The target is a DUF2334 domain-containing protein from Gammaproteobacteria.

Target sequence: MKSLLSIHDLMPDTLKRVQDICRRLEALSVPADKVYLLVVPGLAWRPAQIQALHALQNQGYRLAGHGWYHHIHKKTSLKHYLHSAFISRNVAEHLSLSQAEITDMIARNNEWFDEQNLRVPELYVPPAWAMGKMTPAQLQTLPFQYYEYSSGLLHAPTGAFKALPLTGYEADRLWRVPVLWSWNQINVRWLAKSTPLRISIHPYDFDYHLKSSITEHIKLTDEFVDCAQVFG

Starting minibinder sequence: SDEELIELAKYLLLFLLTNVDIDDDNPKDKAFVDSFAAAVKEAINDDDVEAVVEAVESNISLFFSRNGVSASEFRELFDEFKQ

Modelled complex:
């Protein structure tokens, strides 16, 4: 099985957790240059934390763009859904924005890396994998090469799209365990036969109920791939 | 086809994970989680794609109905989510 591996939600307050995960991945013989670290720029980054991003990049890890503010994930967005027991219509940072606002945010995200003297990333992943009001043609005008959706990966210069199975491990609540387990079983068991699996790790996943599945799925991987290798 | 059914099940599970906050202390919600877990686990262990999709769809639809979301409201919200 081939896998595209990412660590989501790299923020000032999650940096130590992400560094710990990188050490675990190294111990599992995962090549650093096959690991994407999804950075959220619009937060209060201290100079020492920016230096830590440089150190990760110098070790071979690939930084990627991940929104601007990132209201974390939909769980936090659902807290704004007061007096309704169960459904929020928003949650992803892009879904509340116009096309022009999304364009400006993605461009600003890319510029931030250059401003920090970091290597500019090839990959952008919208928060919650929700791109919003953008077309592939509009993404071609922006500086990233690859865009990740809930369903897969877009190569913007050519417009090529690859549907890729996805796993998740954010089982911080007991109710999430059977739902995420079922999701992972479908993706790994039935969909990751001839296409790379996306292994999506969040900063606290090794503290949660599905942490053993992370190691299991990494050990099932024969080759870790980058975005270019997904397209061949 | 099995591919279309699997895709539907994936989107229903993703929708649940990203748009719903289940209260572990609410007896109704806890009963839903237990029922969902049992039905889907059995269907996956049987390697029965149609059974998995039915278990996911019917349990999620029942959960939303119990929380006052009609089938048409659910479909409208779900279709908006898939974009």

Every structure and effect on binding described here came from computational prediction, and none was measured.

The Leu14Ile/Ala37Val/Asn67Gln/Leu77Phe mutant was predicted to engage the target far less strongly than the starting design, which remained the current lead. Originally, binder Leu14 rested on target Trp183, Ala37 on target Pro178 and Asn67 on target Phe86, while Leu77 made no consistent contact. The mutant could not be placed reliably on the target. Isoleucine and valine branch close to the backbone and may have crowded snug helical sites, but no single mutation could be blamed.

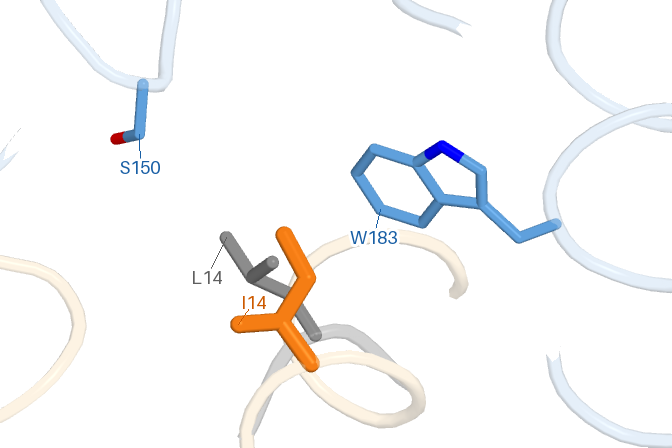
Leu14Ile overlaid on the earlier pose near target Ser150 and Trp183, with the old side chain gray, the new one orange and target residues blue. Dashes in these pictures mark polar contacts in a single prediction; only those that persist from model to model count as bonds in the text.

The binder bearing Lys10Tyr/Leu17Ala/Ala37Glu/Leu77Val was modelled as binding much less tightly than the current lead, with no dependable pose. Binder Lys10 had lain against target Trp183, Ile186 and Leu191. Leu17 had covered target Val179 and Leu180 and made a backbone hydrogen bond to Arg176. Shortening that leucine probably removed useful nonpolar surface, and glutamate at 37 may have put a charge against target Pro178.

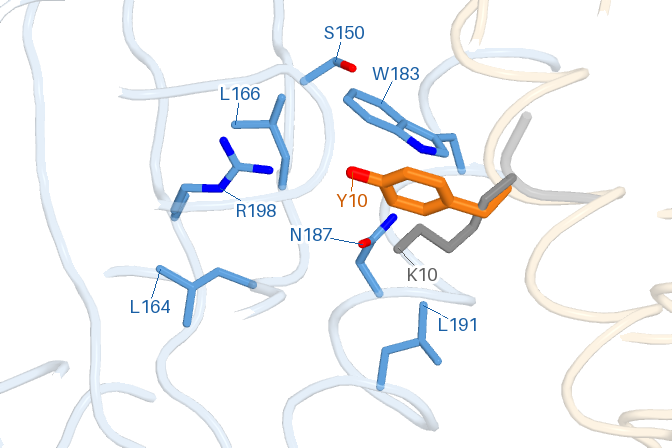
Lys10Tyr among target residues including Trp183, Asn187 and Leu191.

Asn19Pro/Val33Ile, when placed in the current lead, shifted predicted binding sharply for the worse and left the pose uncertain. Binder Asn19 had only grazed target Phe86, whereas Val33 had sat against target Trp175 and Pro178. Proline lacks the amide hydrogen that helical bonding needs, so it may have distorted the first helix, although the larger isoleucine could also have been responsible.

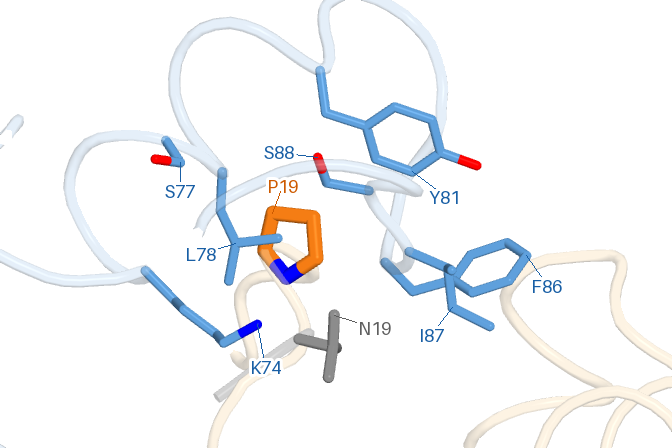
Asn19Pro overlaid on the earlier pose, near target Tyr81, Phe86 and Ile87.

The binder with Asp47Leu/Phe81Trp was a far weaker predicted hit than the current lead, and no credible complex emerged. Binder Asp47, in a loop, had formed a salt bridge with target Arg189 and a hydrogen bond with Trp190, and leucine's side chain can make neither. That loss was a plausible cause, though Phe81, which had no regular target contact, might have mattered to the binder's own fold.

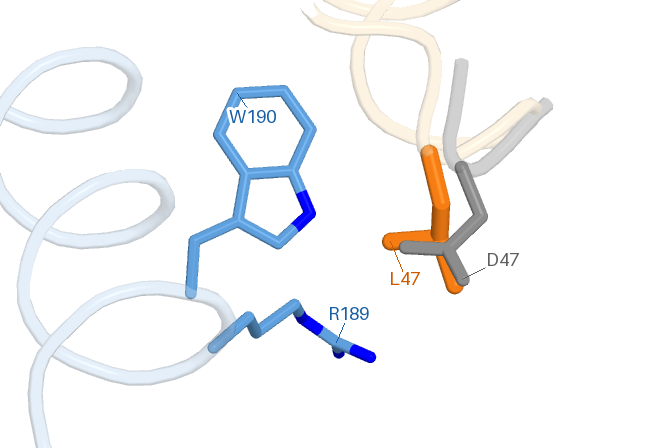
Asp47Leu beside target Arg189 and Trp190.

With Lys10Gln/Thr18Asn/Ser58Thr/Phe64Tyr, binding was expected to be better, and this mutant became the current lead. Binder Gln10 kept the lysine's contacts with target Trp183 and Ile186, gave up Leu191 and added a hydrogen bond to Asn187. A neutral amide may suit this largely nonpolar patch better than a charge does. Asn18 brushed target Ala85, Phe86 and Ile87, which the threonine had not, while positions 58 and 64 stayed off the interface. The gain could only be credited to the set.

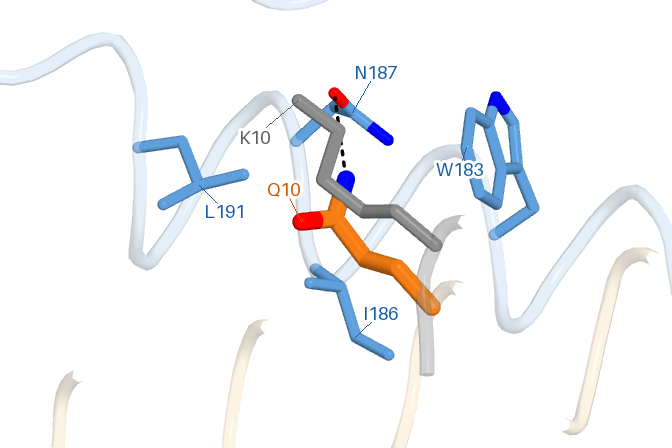
Lys10Gln with target Trp183, Ile186, Asn187 and Leu191.

The Leu17Phe/Asn18Tyr/Val20Ile/Ile44Leu mutant was predicted to engage the target less strongly than the current lead. Binder Phe17 retained target Trp175 and Val179 and reached Phe86 and Arg176, but lost Leu180. Tyr18 met target Leu82 instead of the loop around Phe86, and position 20 still only skimmed target Trp175. Leu44 traded target Ser182 for Trp190 while keeping Trp181, Gln185 and Arg189. The added bulk may have rearranged the packing without improving its fit.

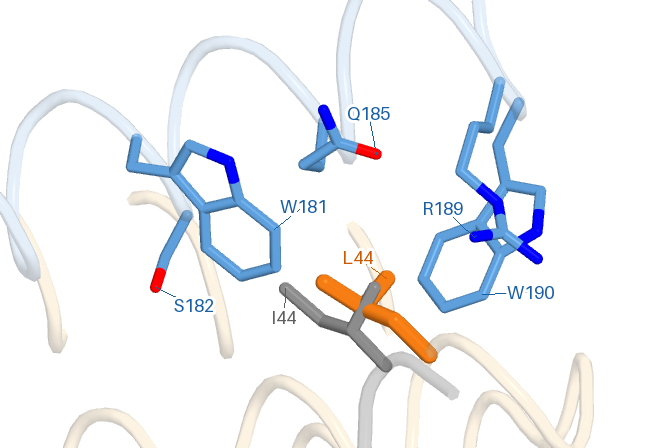
Ile44Leu with target Trp181, Ser182, Gln185, Arg189 and Trp190.

The binder bearing Asp21Pro was modelled as binding more tightly than the current lead and replaced it. Binder Asp21 had paired with target Arg173 in the starting design, but by this stage it had no stable contact, and proline made none either. Nearby, binder Asp24 gained a hydrogen bond to the backbone of target Leu174. Because proline restricts backbone rotation, it may have held this loop in a shape that presented Asp24 well.

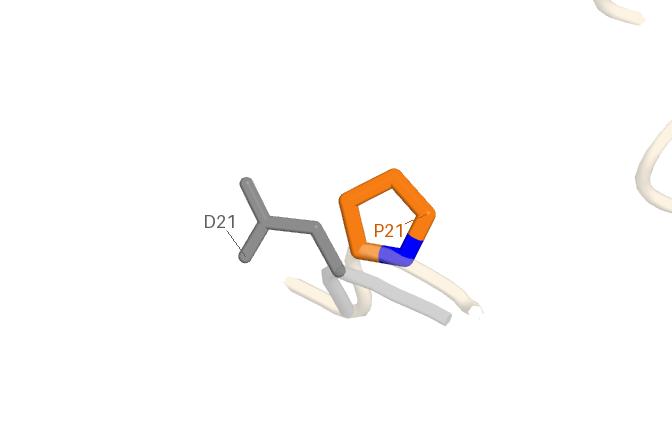
Asp21Pro, with no target residue close enough to be drawn.

Leu13Phe/Ile22Glu/Phe36Gln/Lys41Gln, introduced into the current lead, shifted predicted binding very unfavorably, and the mutant found no convincing pose. Binder Leu13 had nestled against target Val179, Ser182 and Trp183. Ile22 had rested on target Trp175, Phe36 on target Pro178 and Val179, and Lys41 on target Trp181. Making positions 22 and 36 polar probably spoiled hydrophobic contacts, and a ring at 13 may have been too large, but these effects were not separated.

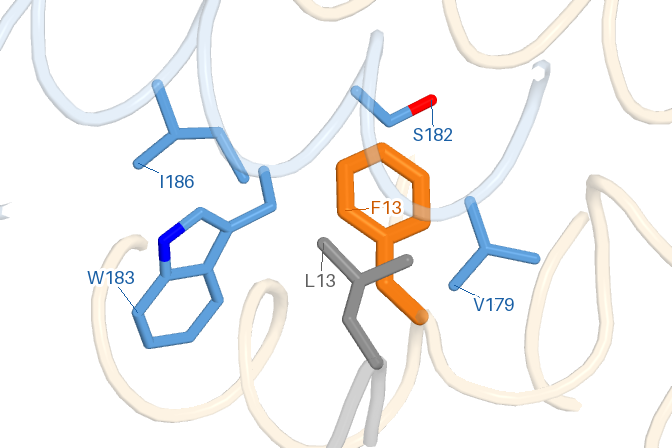
Leu13Phe overlaid on the earlier pose, with target Val179, Ser182, Trp183 and Ile186.

The binder with Leu13Ile alone was a weaker predicted hit than the current lead. Isoleucine kept the contacts with target Ser182 and Trp183 but lost Val179. The two side chains have the same atoms and differ in where they branch, so this site appeared to depend on shape as well as hydrophobicity.

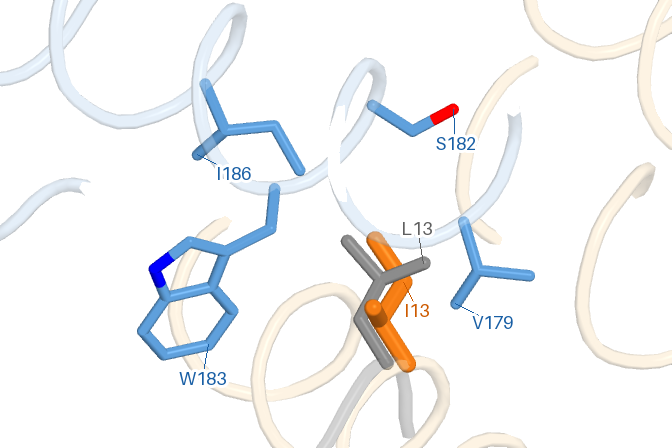
Leu13Ile with target Val179, Ser182, Trp183 and Ile186.

Making Asp48Ser/Val49Pro was expected to improve binding, and both mutations were carried into a new current lead. Binder position 48 still touched target Trp190 only lightly, and Pro49 lay against that ring as valine had. Elsewhere, binder Leu17 picked up target Ile87, and Ile44 exchanged target Ser182 for Trp190. Proline is often comfortable at the start of a helix, as here in the third, and the pair may have subtly reseated the binder.

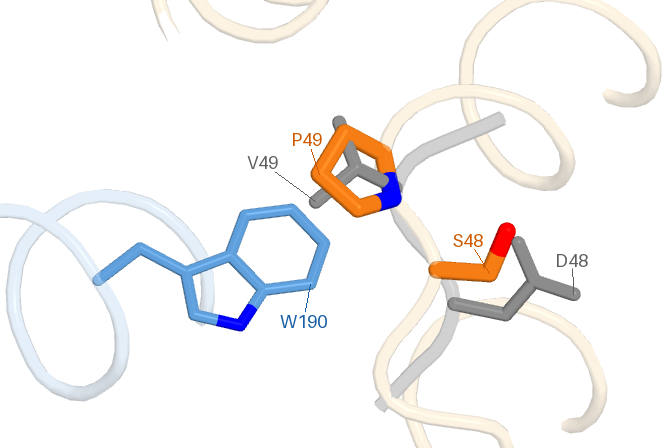
Asp48Ser/Val49Pro beside target Trp190.

The Lys30Gln/Phe36Trp mutant was predicted to engage the target less strongly than the current lead. Binder position 30 had no lasting contact in either form, and Trp36 covered target Pro178 and Val179 just as phenylalanine had. However, binder Leu17 lost target Ile87 and Arg176, and Ile44 lost target Trp190. The larger ring may have nudged the binder away from these partners.

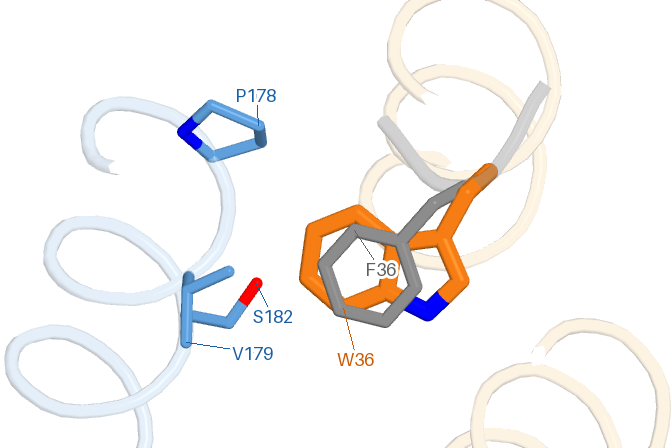
Phe36Trp with target Pro178, Val179 and Ser182.

The binder bearing Phe36Trp/Val69Ile was modelled as binding less tightly than the current lead. Binder position 69 stayed clear of the target, and Trp36 again lay on target Pro178 and Val179. The same contacts of binder Leu17 and Ile44 disappeared, although Ile44 regained target Ser182. A similar decline with a different companion mutation pointed to the tryptophan, though it was never tested alone.

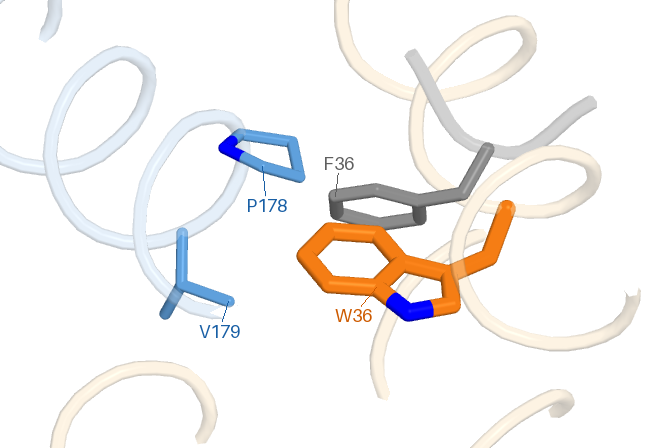
Phe36Trp with target Pro178 and Val179.

Ile22Leu left predicted binding about where it was, and the current lead was kept. Both side chains leaned on target Trp175, while binder Asp24 moved its packing from target Trp175 to Leu174. This loop position seemed less particular about branching than helical position 13.

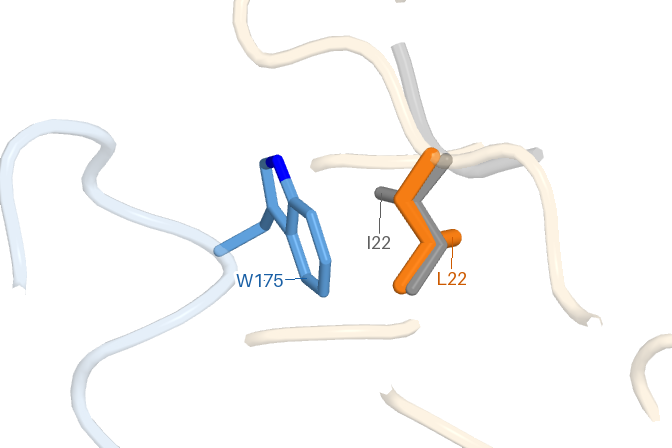
Ile22Leu beside target Trp175.

The binder with Leu14Ala was a weaker predicted hit than the current lead. Binder Leu14 had spanned target Phe86 and Trp183, whereas alanine scarcely reached Trp183. Binder Leu17 also lost target Ile87, and Ile44 lost target Trp190. The hydrogen bond from binder Gln10 to target Asn187, absent in the current lead, returned, but apparently could not make up for the missing packing.

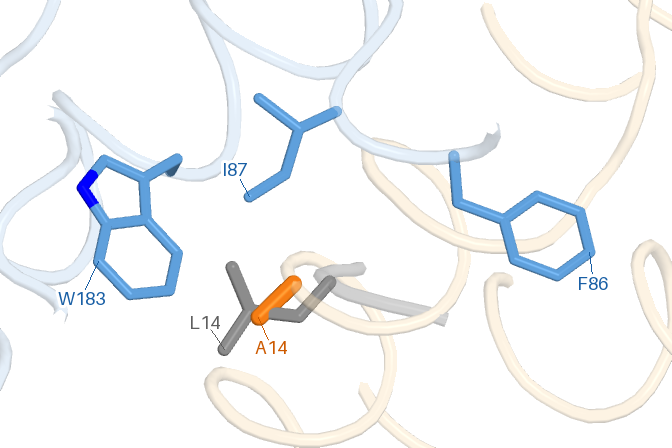
Leu14Ala with target Phe86, Ile87 and Trp183.

With Asp24Gln/Phe81Glu, binding was expected to be far poorer, so neither mutation was kept. Binder Gln24 touched target Arg173, Leu174 and Trp175 and hydrogen-bonded to the backbone of the latter two, but lacked aspartate's salt bridge to Arg173. Glu81 gave up a faint contact with target Phe86, and binder Leu17 lost target Ile87. The missing charge pair may explain the drop, as may a fold disturbed by replacing an aromatic residue with a charged one.

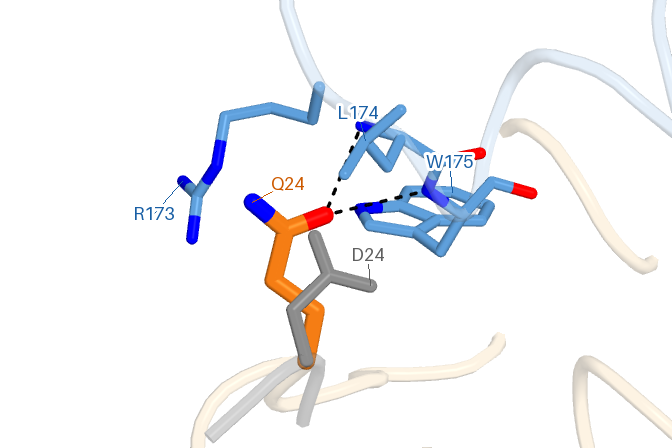
Asp24Gln with target Arg173, Leu174 and Trp175.

The best design overall carried Lys10Gln/Thr18Asn/Asp21Pro/Asp48Ser/Val49Pro/Ser58Thr/Phe64Tyr. It was predicted to bind far better than the starting design, with a confidently modelled interface.

Final sequence: SDEELIELAQYLLLFLLNNVPIDDDNPKDKAFVDSFAAAVKEAINDDSPEAVVEAVETNISLFYSRNGVSASEFRELFDEFKQ

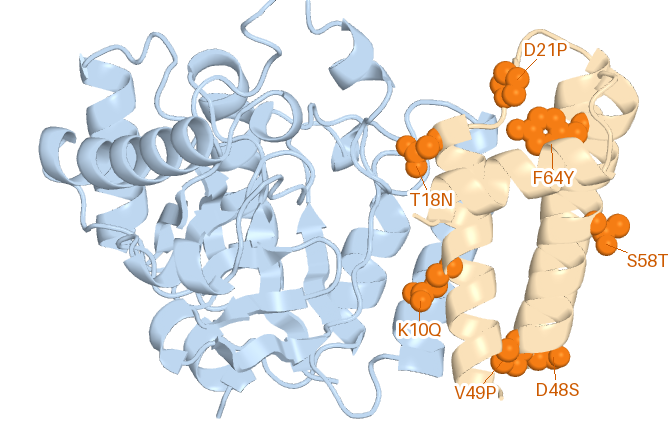
The final complex, with the target pale blue, the binder pale orange and side chains that differ from the start as orange spheres.

The predictions favored a binder that covered the target's largely hydrophobic helical surface from Trp175 to Leu191 with closely fitted side chains. On the binder's first helix, that meant leucines at 13, 14 and 17 around target Val179, Leu180 and Trp183, with the latter two leucines extending to target Phe86 and Ile87. On the second, Val33, Phe36 and Ala37 surrounded target Pro178, and Lys41 and Ile44 met target Trp181. Binder Ile6, Ile44, Pro49 and Val52 gathered around target Trp190, while isoleucine or leucine served at 22 against target Trp175.

At the edges, the favored designs kept binder Asp24 facing target Arg173 and Asp47 facing target Trp190. They also had amides at 10 and 18, the latter bonding to the backbone of target Phe86, and prolines at 21 and 49, though of these only Pro21 was tested alone. The predictions argued most directly against isoleucine at 13 and alanine at 14, and probably against tryptophan at 36. With less certainty, they discouraged removing either aspartate, making positions 22 and 36 polar, or placing proline within the first helix.